# A helical minibinder against a hemerythrin family protein

Target, a hemerythrin family protein from a Deltaproteobacteria bacterium: MKVEWQEYLSVGVEEIDRQHKLLIEKYNAFFTAYSEGRATEEVIRLLGFLEEYVMLHFADEERLQQRIGFPDYQKHRQQHQELARRVAELKERLESQGTDPGLVASTGLLLTGWLIEHISVMDRAIGRFVREVKDRGNQ

Starting binder, 72 residues: SPLLRAALHFAELLVVDGYVEFPRRPEMRRAFREFERLVDRIARSKSIEPSDRAYIARIRRHHDRAKRIQRR

The predicted pose of the binder on its target:
Amino acid sequence: MKVEWQEYLSVGVEEIDRQHKLLIEKYNAFFTAYSEGRATEEVIRLLGFLEEYVMLHFADEERLQQRIGFPDYQKHRQQHQELARRVAELKERLESQGTDPGLVASTGLLLTGWLIEHISVMDRAIGRFVREVKDRGNQ
Amino acid sequence: SPLLRAALHFAELLVVDGYVEFPRRPEMRRAFREFERLVDRIARSKSIEPSDRAYIARIRRHHDRAKRIQRR
């Protein structure tokens, strides 16, 4: 069972929706490789690609939030920074300690929790705010 | 919510099945406890649908079963 894009996941911002679709693809690639029992080096490499894309997505999203005056920008940025620190720590431990199944599970769980919270909760708040600003501009 | 169920399914394979296989690894025990806490937080959310509640109840039973297996 893969995570699939559905239209109800749209936040109404085309560039953010496109980035969310790509994040879902990279998440699926990571878990598919893991569940198929692929070599540890390949699983860690896919995790690295996912991490890189997440950081690029955060940067783009933060720029949008600043441009539109998103009121919770600082709180949202702090959540991004905390995730980034935790992922980097786990990745460093994976590289230095090798194939500990607990570290792989912890990393995958961290990304799962973030995916659920970020796409289905936090970014919908941004989409609502963008629509409200747009509606006020039409008046 | 298809996103929620799919993501929880992957976490279940990683963490609960992983705990059954590697119950003595400190990092696996930590991941297992963290997943239990994540599931509990989601279960308390007012935004979950009835089908999501039934799915979460099934995951909680899987957690309980995994703990019983490892206490033997």

The site was mostly helical. Binder helix 1 lay across the target's N-terminal residues (Met1, Val3, Leu9), an aromatic patch (Tyr27, Phe31, Tyr34) and the helix carrying Leu109 and Ile116. The following loop and helix 2 covered target Pro101, Gly102 and Ala105, and helix 2 continued past target Leu109 to Ile116.

All structures were computed, and each effect on binding was estimated by scoring the modelled interface, not by measurement. Every mutant was compared with the reference, the best design up to that point.

## The Pro101 patch and helix 1

Met28Leu made predicted binding much weaker. Binder Met28, in helix 2, had rested on target Pro101, Gly102 and Ala105. A flexible, unbranched side chain may suit these small residues better than leucine does, but the mutant could not be placed reliably on the target, so its contacts were unknown. The starting design remained the reference.

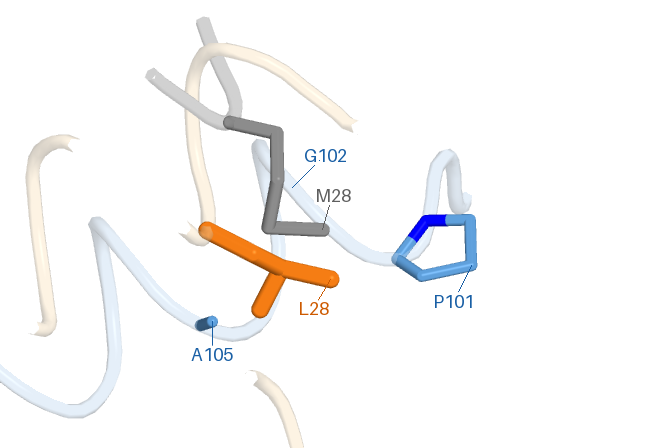
Met28Leu beside target Pro101, Gly102 and Ala105, with the old side chain in gray, the new one in orange and target residues in blue. Dashes in these pictures mark polar contacts in a single prediction; the text goes by what most predictions agree on, which may be fewer bonds.

With Arg5Trp + Phe10Val, computed binding went down sharply. Binder Arg5 had only grazed target Met1, and tryptophan found no lasting partner. At position 10, valine kept the phenylalanine's contacts with target Tyr27 and Phe31 but no longer reached Met1 or Lys2. The shorter side chain may have left this spot underfilled, although the two substitutions were not tested apart.

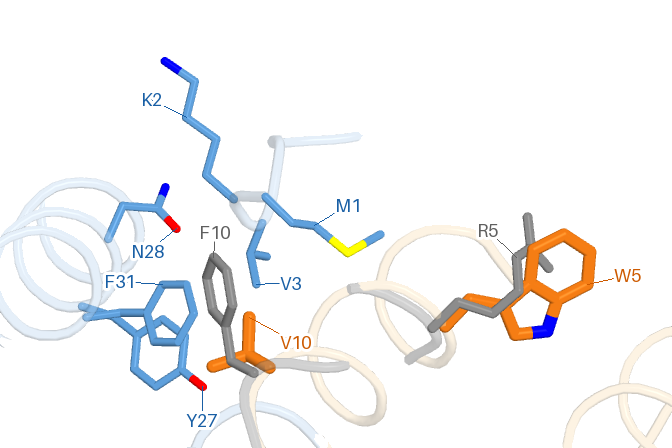
Arg5Trp + Phe10Val, with target Met1, Lys2, Tyr27 and Phe31.

Leu3Tyr + Phe10Asn was expected to enhance affinity. Binder Leu3 had sat against target Val3, Leu9 and Ile119. Tyrosine kept these contacts, reached Ile24 and hydrogen-bonded to the backbone of Leu115. Binder Asn10 still touched target Met1 and Phe31, and traded the old ring's packing on Lys2 and Tyr27 for hydrogen bonds to Tyr27 and the Met1 backbone. Fuller packing at position 3, a well-placed amide at position 10, or both could account for the gain. This mutant became the reference.

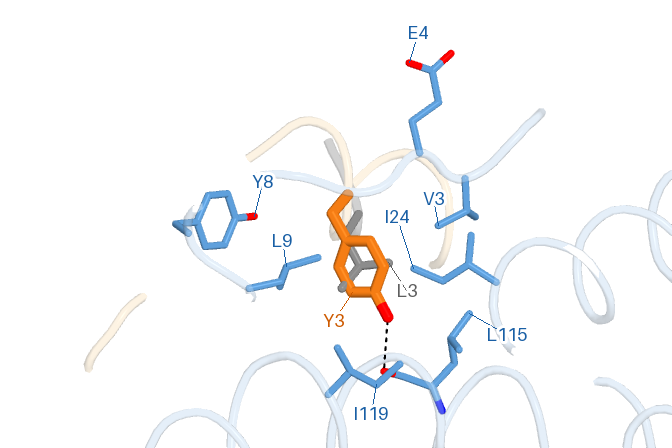
Leu3Tyr among target Val3, Leu9, Ile24, Leu115 and Ile119.

Predicted binding was far weaker for Asn10Met + Ala11Phe, and the model gave no trustworthy binding mode. Methionine cannot reproduce the asparagine's hydrogen bonds to target Met1 and Tyr27. Binder Ala11 had only brushed target Leu109 and Thr112, but a phenyl ring may need more room than that gap offered. Either substitution could have been responsible.

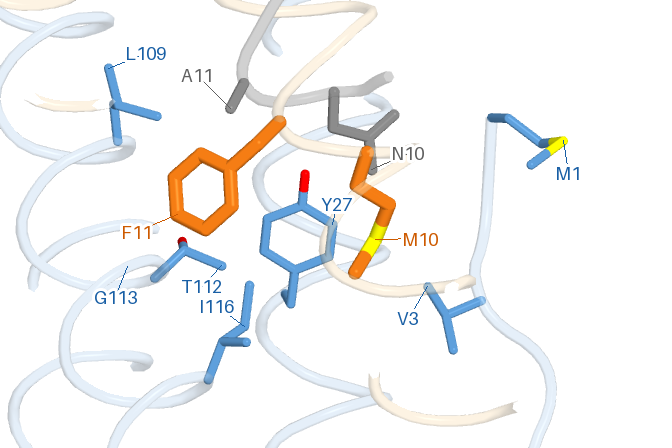
Asn10Met + Ala11Phe, with target Met1, Tyr27, Leu109 and Thr112.

## The target helix from Ala105 to Ser120

Leu38Arg lowered computed binding. Binder Leu38, in helix 2, had lain against target Gly113 and Glu117. Arginine retained both, touched Trp114 and formed a salt bridge with Glu117. Elsewhere, some contacts appeared while others, including binder Leu8 with target Ile116, disappeared. The new charge pair apparently did not make up for the shifted fit or the loss of a hydrophobic side chain.

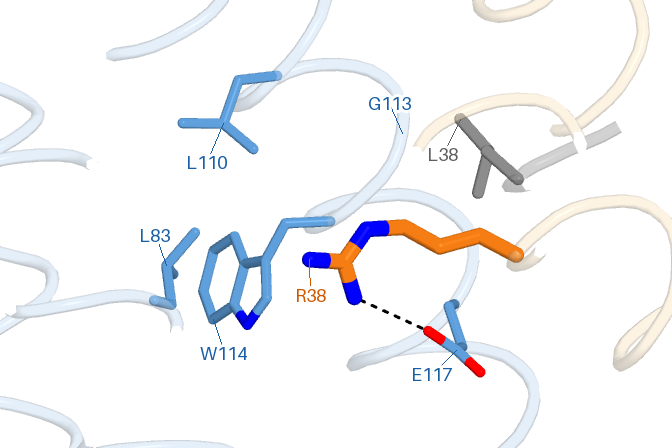
Leu38Arg near target Gly113, Trp114 and Glu117, with the old binder superimposed on the new pose.

Leu4Phe + Ala31Val was expected to reduce affinity greatly. Binder Phe4 kept the leucine's contact with target Ile116 and added Ser120, while position 31 moved from target Ala105 and Ser106 to Ser106 and Leu109. Binder Arg25 lost target Pro101, and binder Glu27 lost target Leu103 and a backbone hydrogen bond to Ser106. Extra bulk at either position may have disturbed the seating of that end of the interface.

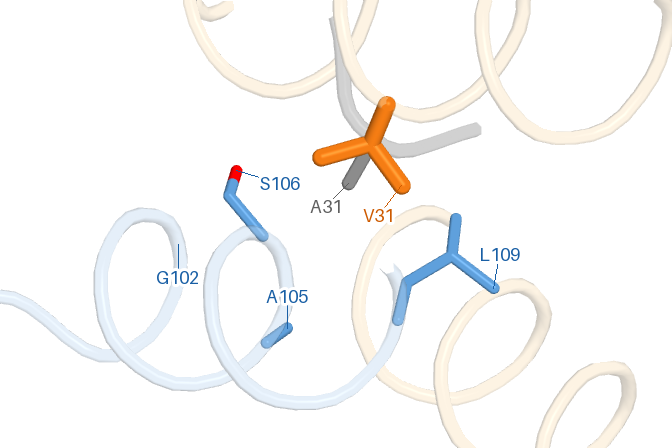
Ala31Val facing target Gly102, Ala105, Ser106 and Leu109.

## The target's N-terminal segment

Computed binding fell steeply with Tyr3Glu + Asn10Arg, and no dependable complex was obtained. Binder Tyr3 had occupied a hydrophobic pocket formed by target Val3, Leu9, Ile24 and Ile119, where burying a carboxylate would probably be costly. Arginine is also much longer than the asparagine that had linked target Met1 and Tyr27. The share of each substitution was unknown.

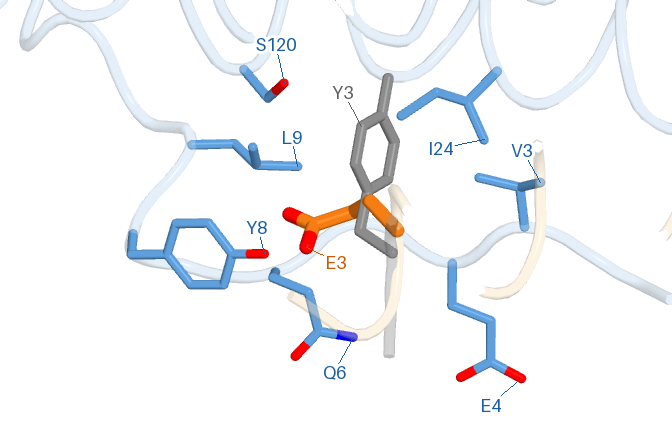
Tyr3Glu overlaid on the earlier design's pose, with target Val3, Leu9, Ile24 and Ser120.

Ala6Arg + Phe22Met gave much weaker predicted binding. Like alanine, binder Arg6 touched target Met1 and Val3, and it added a hydrogen bond to the Lys2 backbone. In the binder loop, Phe22 had covered target Pro101, whereas methionine met Gly102 instead. Binder Arg25 and Glu27 also lost contacts on this patch. Aromatic rings stack well on proline, so removing the ring was a plausible cause, though not an isolated one.

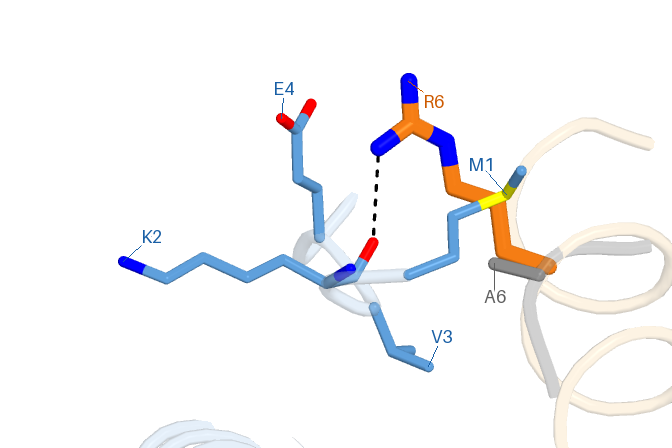
Ala6Arg alongside target Met1, Lys2, Val3 and Glu4.

## Around target Phe31, Leu109 and Glu117

For Leu13Ile + Arg41Tyr, computed binding dropped a long way. Binder Leu13 had leaned on target Phe31, and isoleucine made no consistent contact. Binder Arg41 had formed a salt bridge with target Glu117, which the uncharged tyrosine hardly reached. Each substitution thus removed an interaction, and either loss could have mattered.

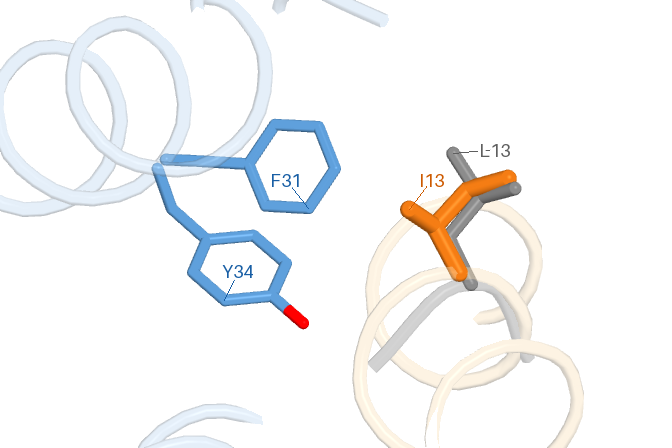
Leu13Ile next to target Phe31 and Tyr34.

Phe35Met weakened predicted binding. Both side chains lay on target Leu109, and the mutant even gained a salt bridge between binder Glu34 and target Arg86, so the contacts did not explain the result. The rigid ring may simply have covered the leucine better.

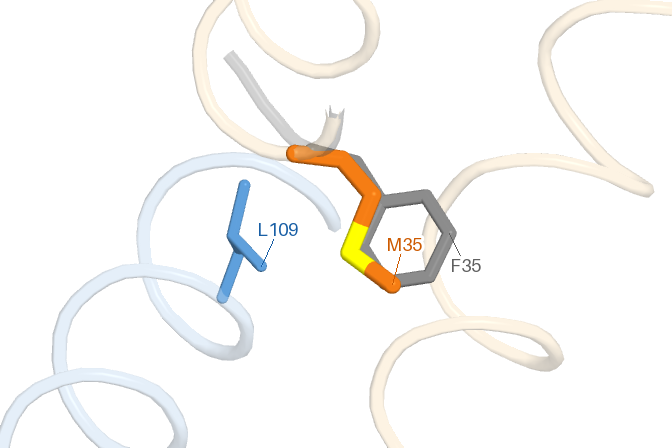
Phe35Met against target Leu109.

Arg41Ala was expected to reduce affinity substantially. The salt bridge to target Glu117 disappeared, and alanine held no contact in its place. Binder Glu34 again paired with target Arg86 without rescuing the design. This single substitution showed the importance of Arg41 in the models, most likely through its charge pair, which tyrosine had also lacked.

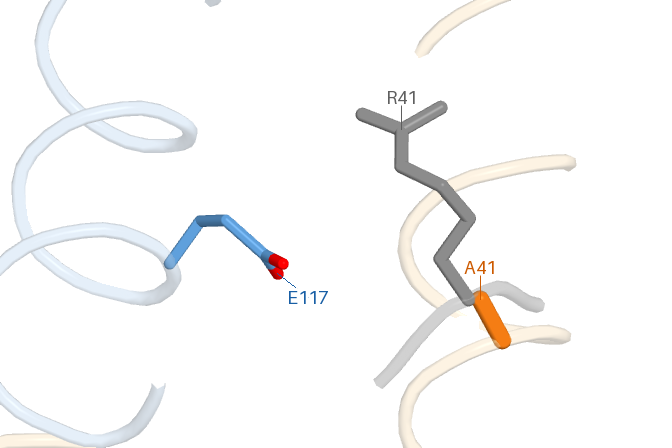
Arg41Ala opposite target Glu117.

With Asn10His, computed binding went down. Histidine made the same hydrogen bonds as asparagine, to target Tyr27 and the Met1 backbone, and still touched Phe31, but it packed against Tyr27 rather than Met1. Keeping the hydrogen bonds was therefore not enough, and the smaller amide perhaps fitted the space better.

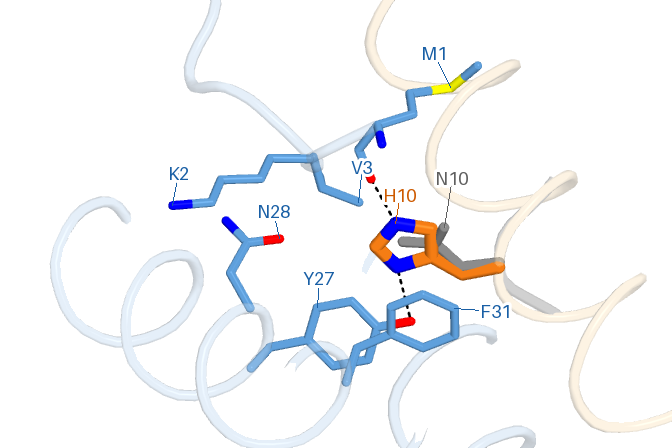
Asn10His among target Met1, Tyr27 and Phe31.

## The two ends of the site

Ala11Trp + Met28Asn made predicted binding far weaker and left the binder's placement uncertain. Tryptophan put a large ring where alanine had faced target Leu109 and Thr112, while asparagine replaced the methionine over Pro101, Gly102 and Ala105 with a short polar group. Crowding and lost hydrophobic cover were both possible causes. The reference was still Leu3Tyr + Phe10Asn.

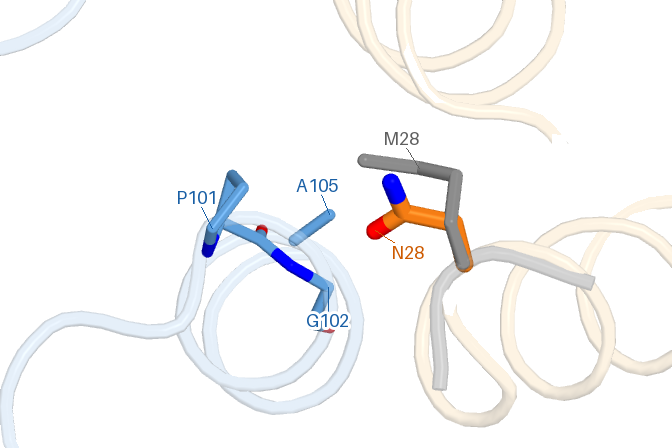
Met28Asn overlaid on the earlier design's pose, with target Pro101, Gly102 and Ala105.

Tyr3Phe made predicted binding stronger. Without the hydroxyl, the hydrogen bond to the target Leu115 backbone was gone. The ring stayed on target Val3 and Leu9 and now packed against Leu115 and Ser120 instead of Ile24 and Ile119. Further along helix 1, the backbone of binder Ala7 gained a hydrogen bond to target Tyr27, binder Asn10 packed against that same tyrosine, and binder Ala11 settled on target Thr112. A wholly nonpolar ring may have suited the pocket better and let the helix seat more closely. This mutant, carrying Phe3 and Asn10, became the reference.

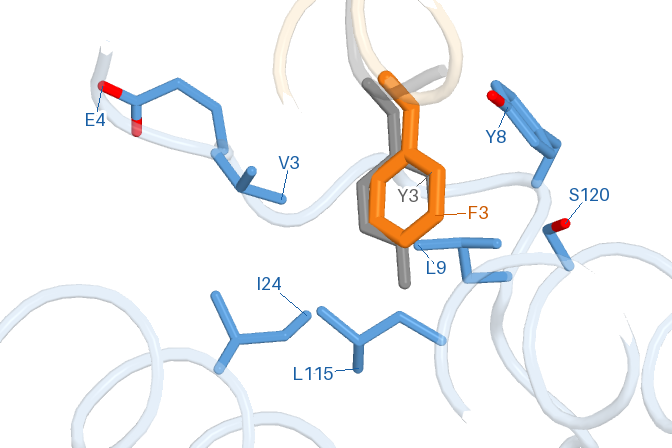
Tyr3Phe among target Val3, Leu9, Leu115 and Ser120.

Met28Leu + Asp64Glu was expected to reduce affinity. Leucine kept the methionine's contacts with target Pro101 and Gly102 but missed Ala105, which also lost its contact with binder Ala31. Binder position 64, in helix 3, had no stable contact with the target as either aspartate or glutamate.

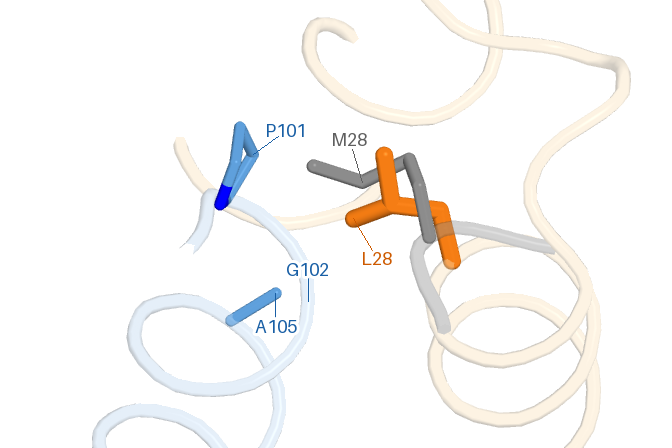
Met28Leu from the double mutant, with target Pro101, Gly102 and Ala105.

Met28Leu alone, made on the same reference, also lowered computed binding. Binder positions 28 and 31 again lost target Ala105, and the salt bridge from binder Glu27 to target Arg93 broke as well. The leucine was thus enough to cause a drop without Asp64Glu, probably because it lacked the reach of methionine across this shallow patch.

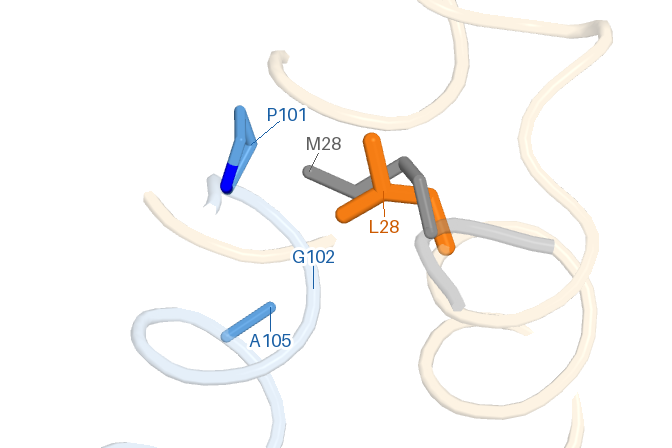
Met28Leu as a single substitution, with target Pro101, Gly102 and Ala105.

## The edge beside target Met1 and Val3

Ala6Gln left predicted binding essentially unchanged. Glutamine preserved the alanine's contacts with target Met1 and Val3 and added a hydrogen bond to the Glu4 backbone. Hydrogen bonds at the edge of an interface compete with water, which may explain why this one added little.

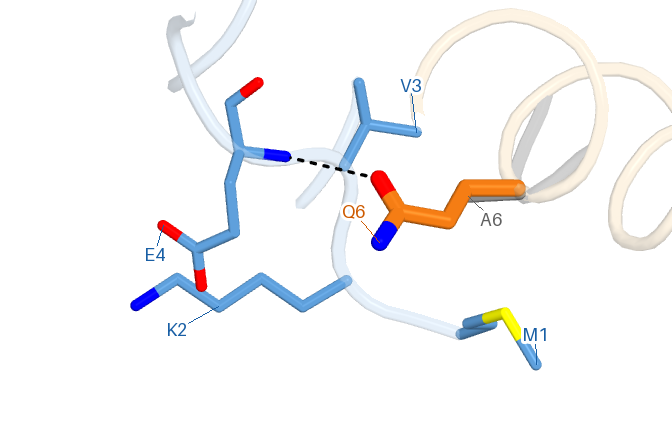
Ala6Gln beside target Met1, Val3 and Glu4.

Computed binding also held about level with Ala6Glu. Glutamate touched target Met1 but not Val3, and binder Asn10 no longer packed against target Tyr27. The position seemed to tolerate a longer side chain even with a negative charge. Neither this substitution nor the glutamine was carried forward.

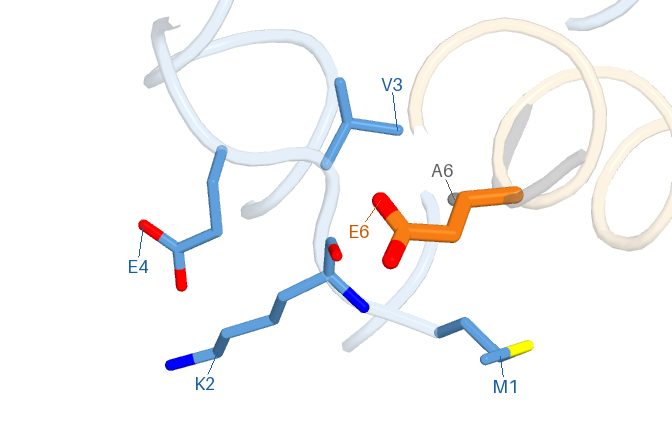
Ala6Glu beside target Met1, Lys2, Val3 and Glu4.

## The whole interface

The best design differed from the start by Leu3Phe + Phe10Asn. Its predicted binding was much stronger than that of the starting binder, and its interface was modelled with confidence.

Final binder: SPFLRAALHNAELLVVDGYVEFPRRPEMRRAFREFERLVDRIARSKSIEPSDRAYIARIRRHHDRAKRIQRR

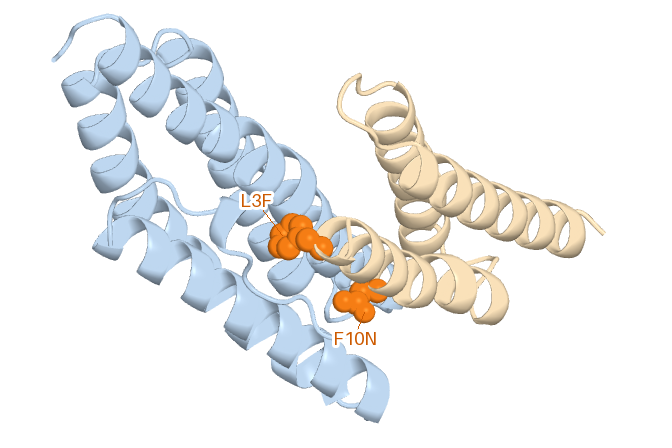
The final complex, with the target in pale blue, the binder in pale orange and the side chains changed by Leu3Phe + Phe10Asn as orange spheres.

On binder helix 1, the predictions favored a nonpolar aromatic ring at position 3, in the pocket by target Val3, Leu9 and Leu115. At position 10 they favored a compact amide that hydrogen-bonded to target Tyr27 and the Met1 backbone, although only histidine was compared with asparagine in isolation. On helix 2, they favored methionine at 28 to span target Pro101 to Ala105, phenylalanine at 35 over Leu109, leucine at 38 against Gly113, and arginine at 41 to pair with Glu117. Binder position 6 accepted alanine, glutamine or glutamate about equally.

The models argued most directly against leucine at binder position 28, methionine at 35, arginine at 38 and removing the arginine at 41. Large rings at 11, charges at 3 and 10, added bulk at 4 and 31, and loss of the ring at 22 also looked worth avoiding, but were seen only in double mutants. An extra hydrogen bond or salt bridge did not reliably strengthen predicted binding, and the fit of each side chain to its patch appeared to matter more.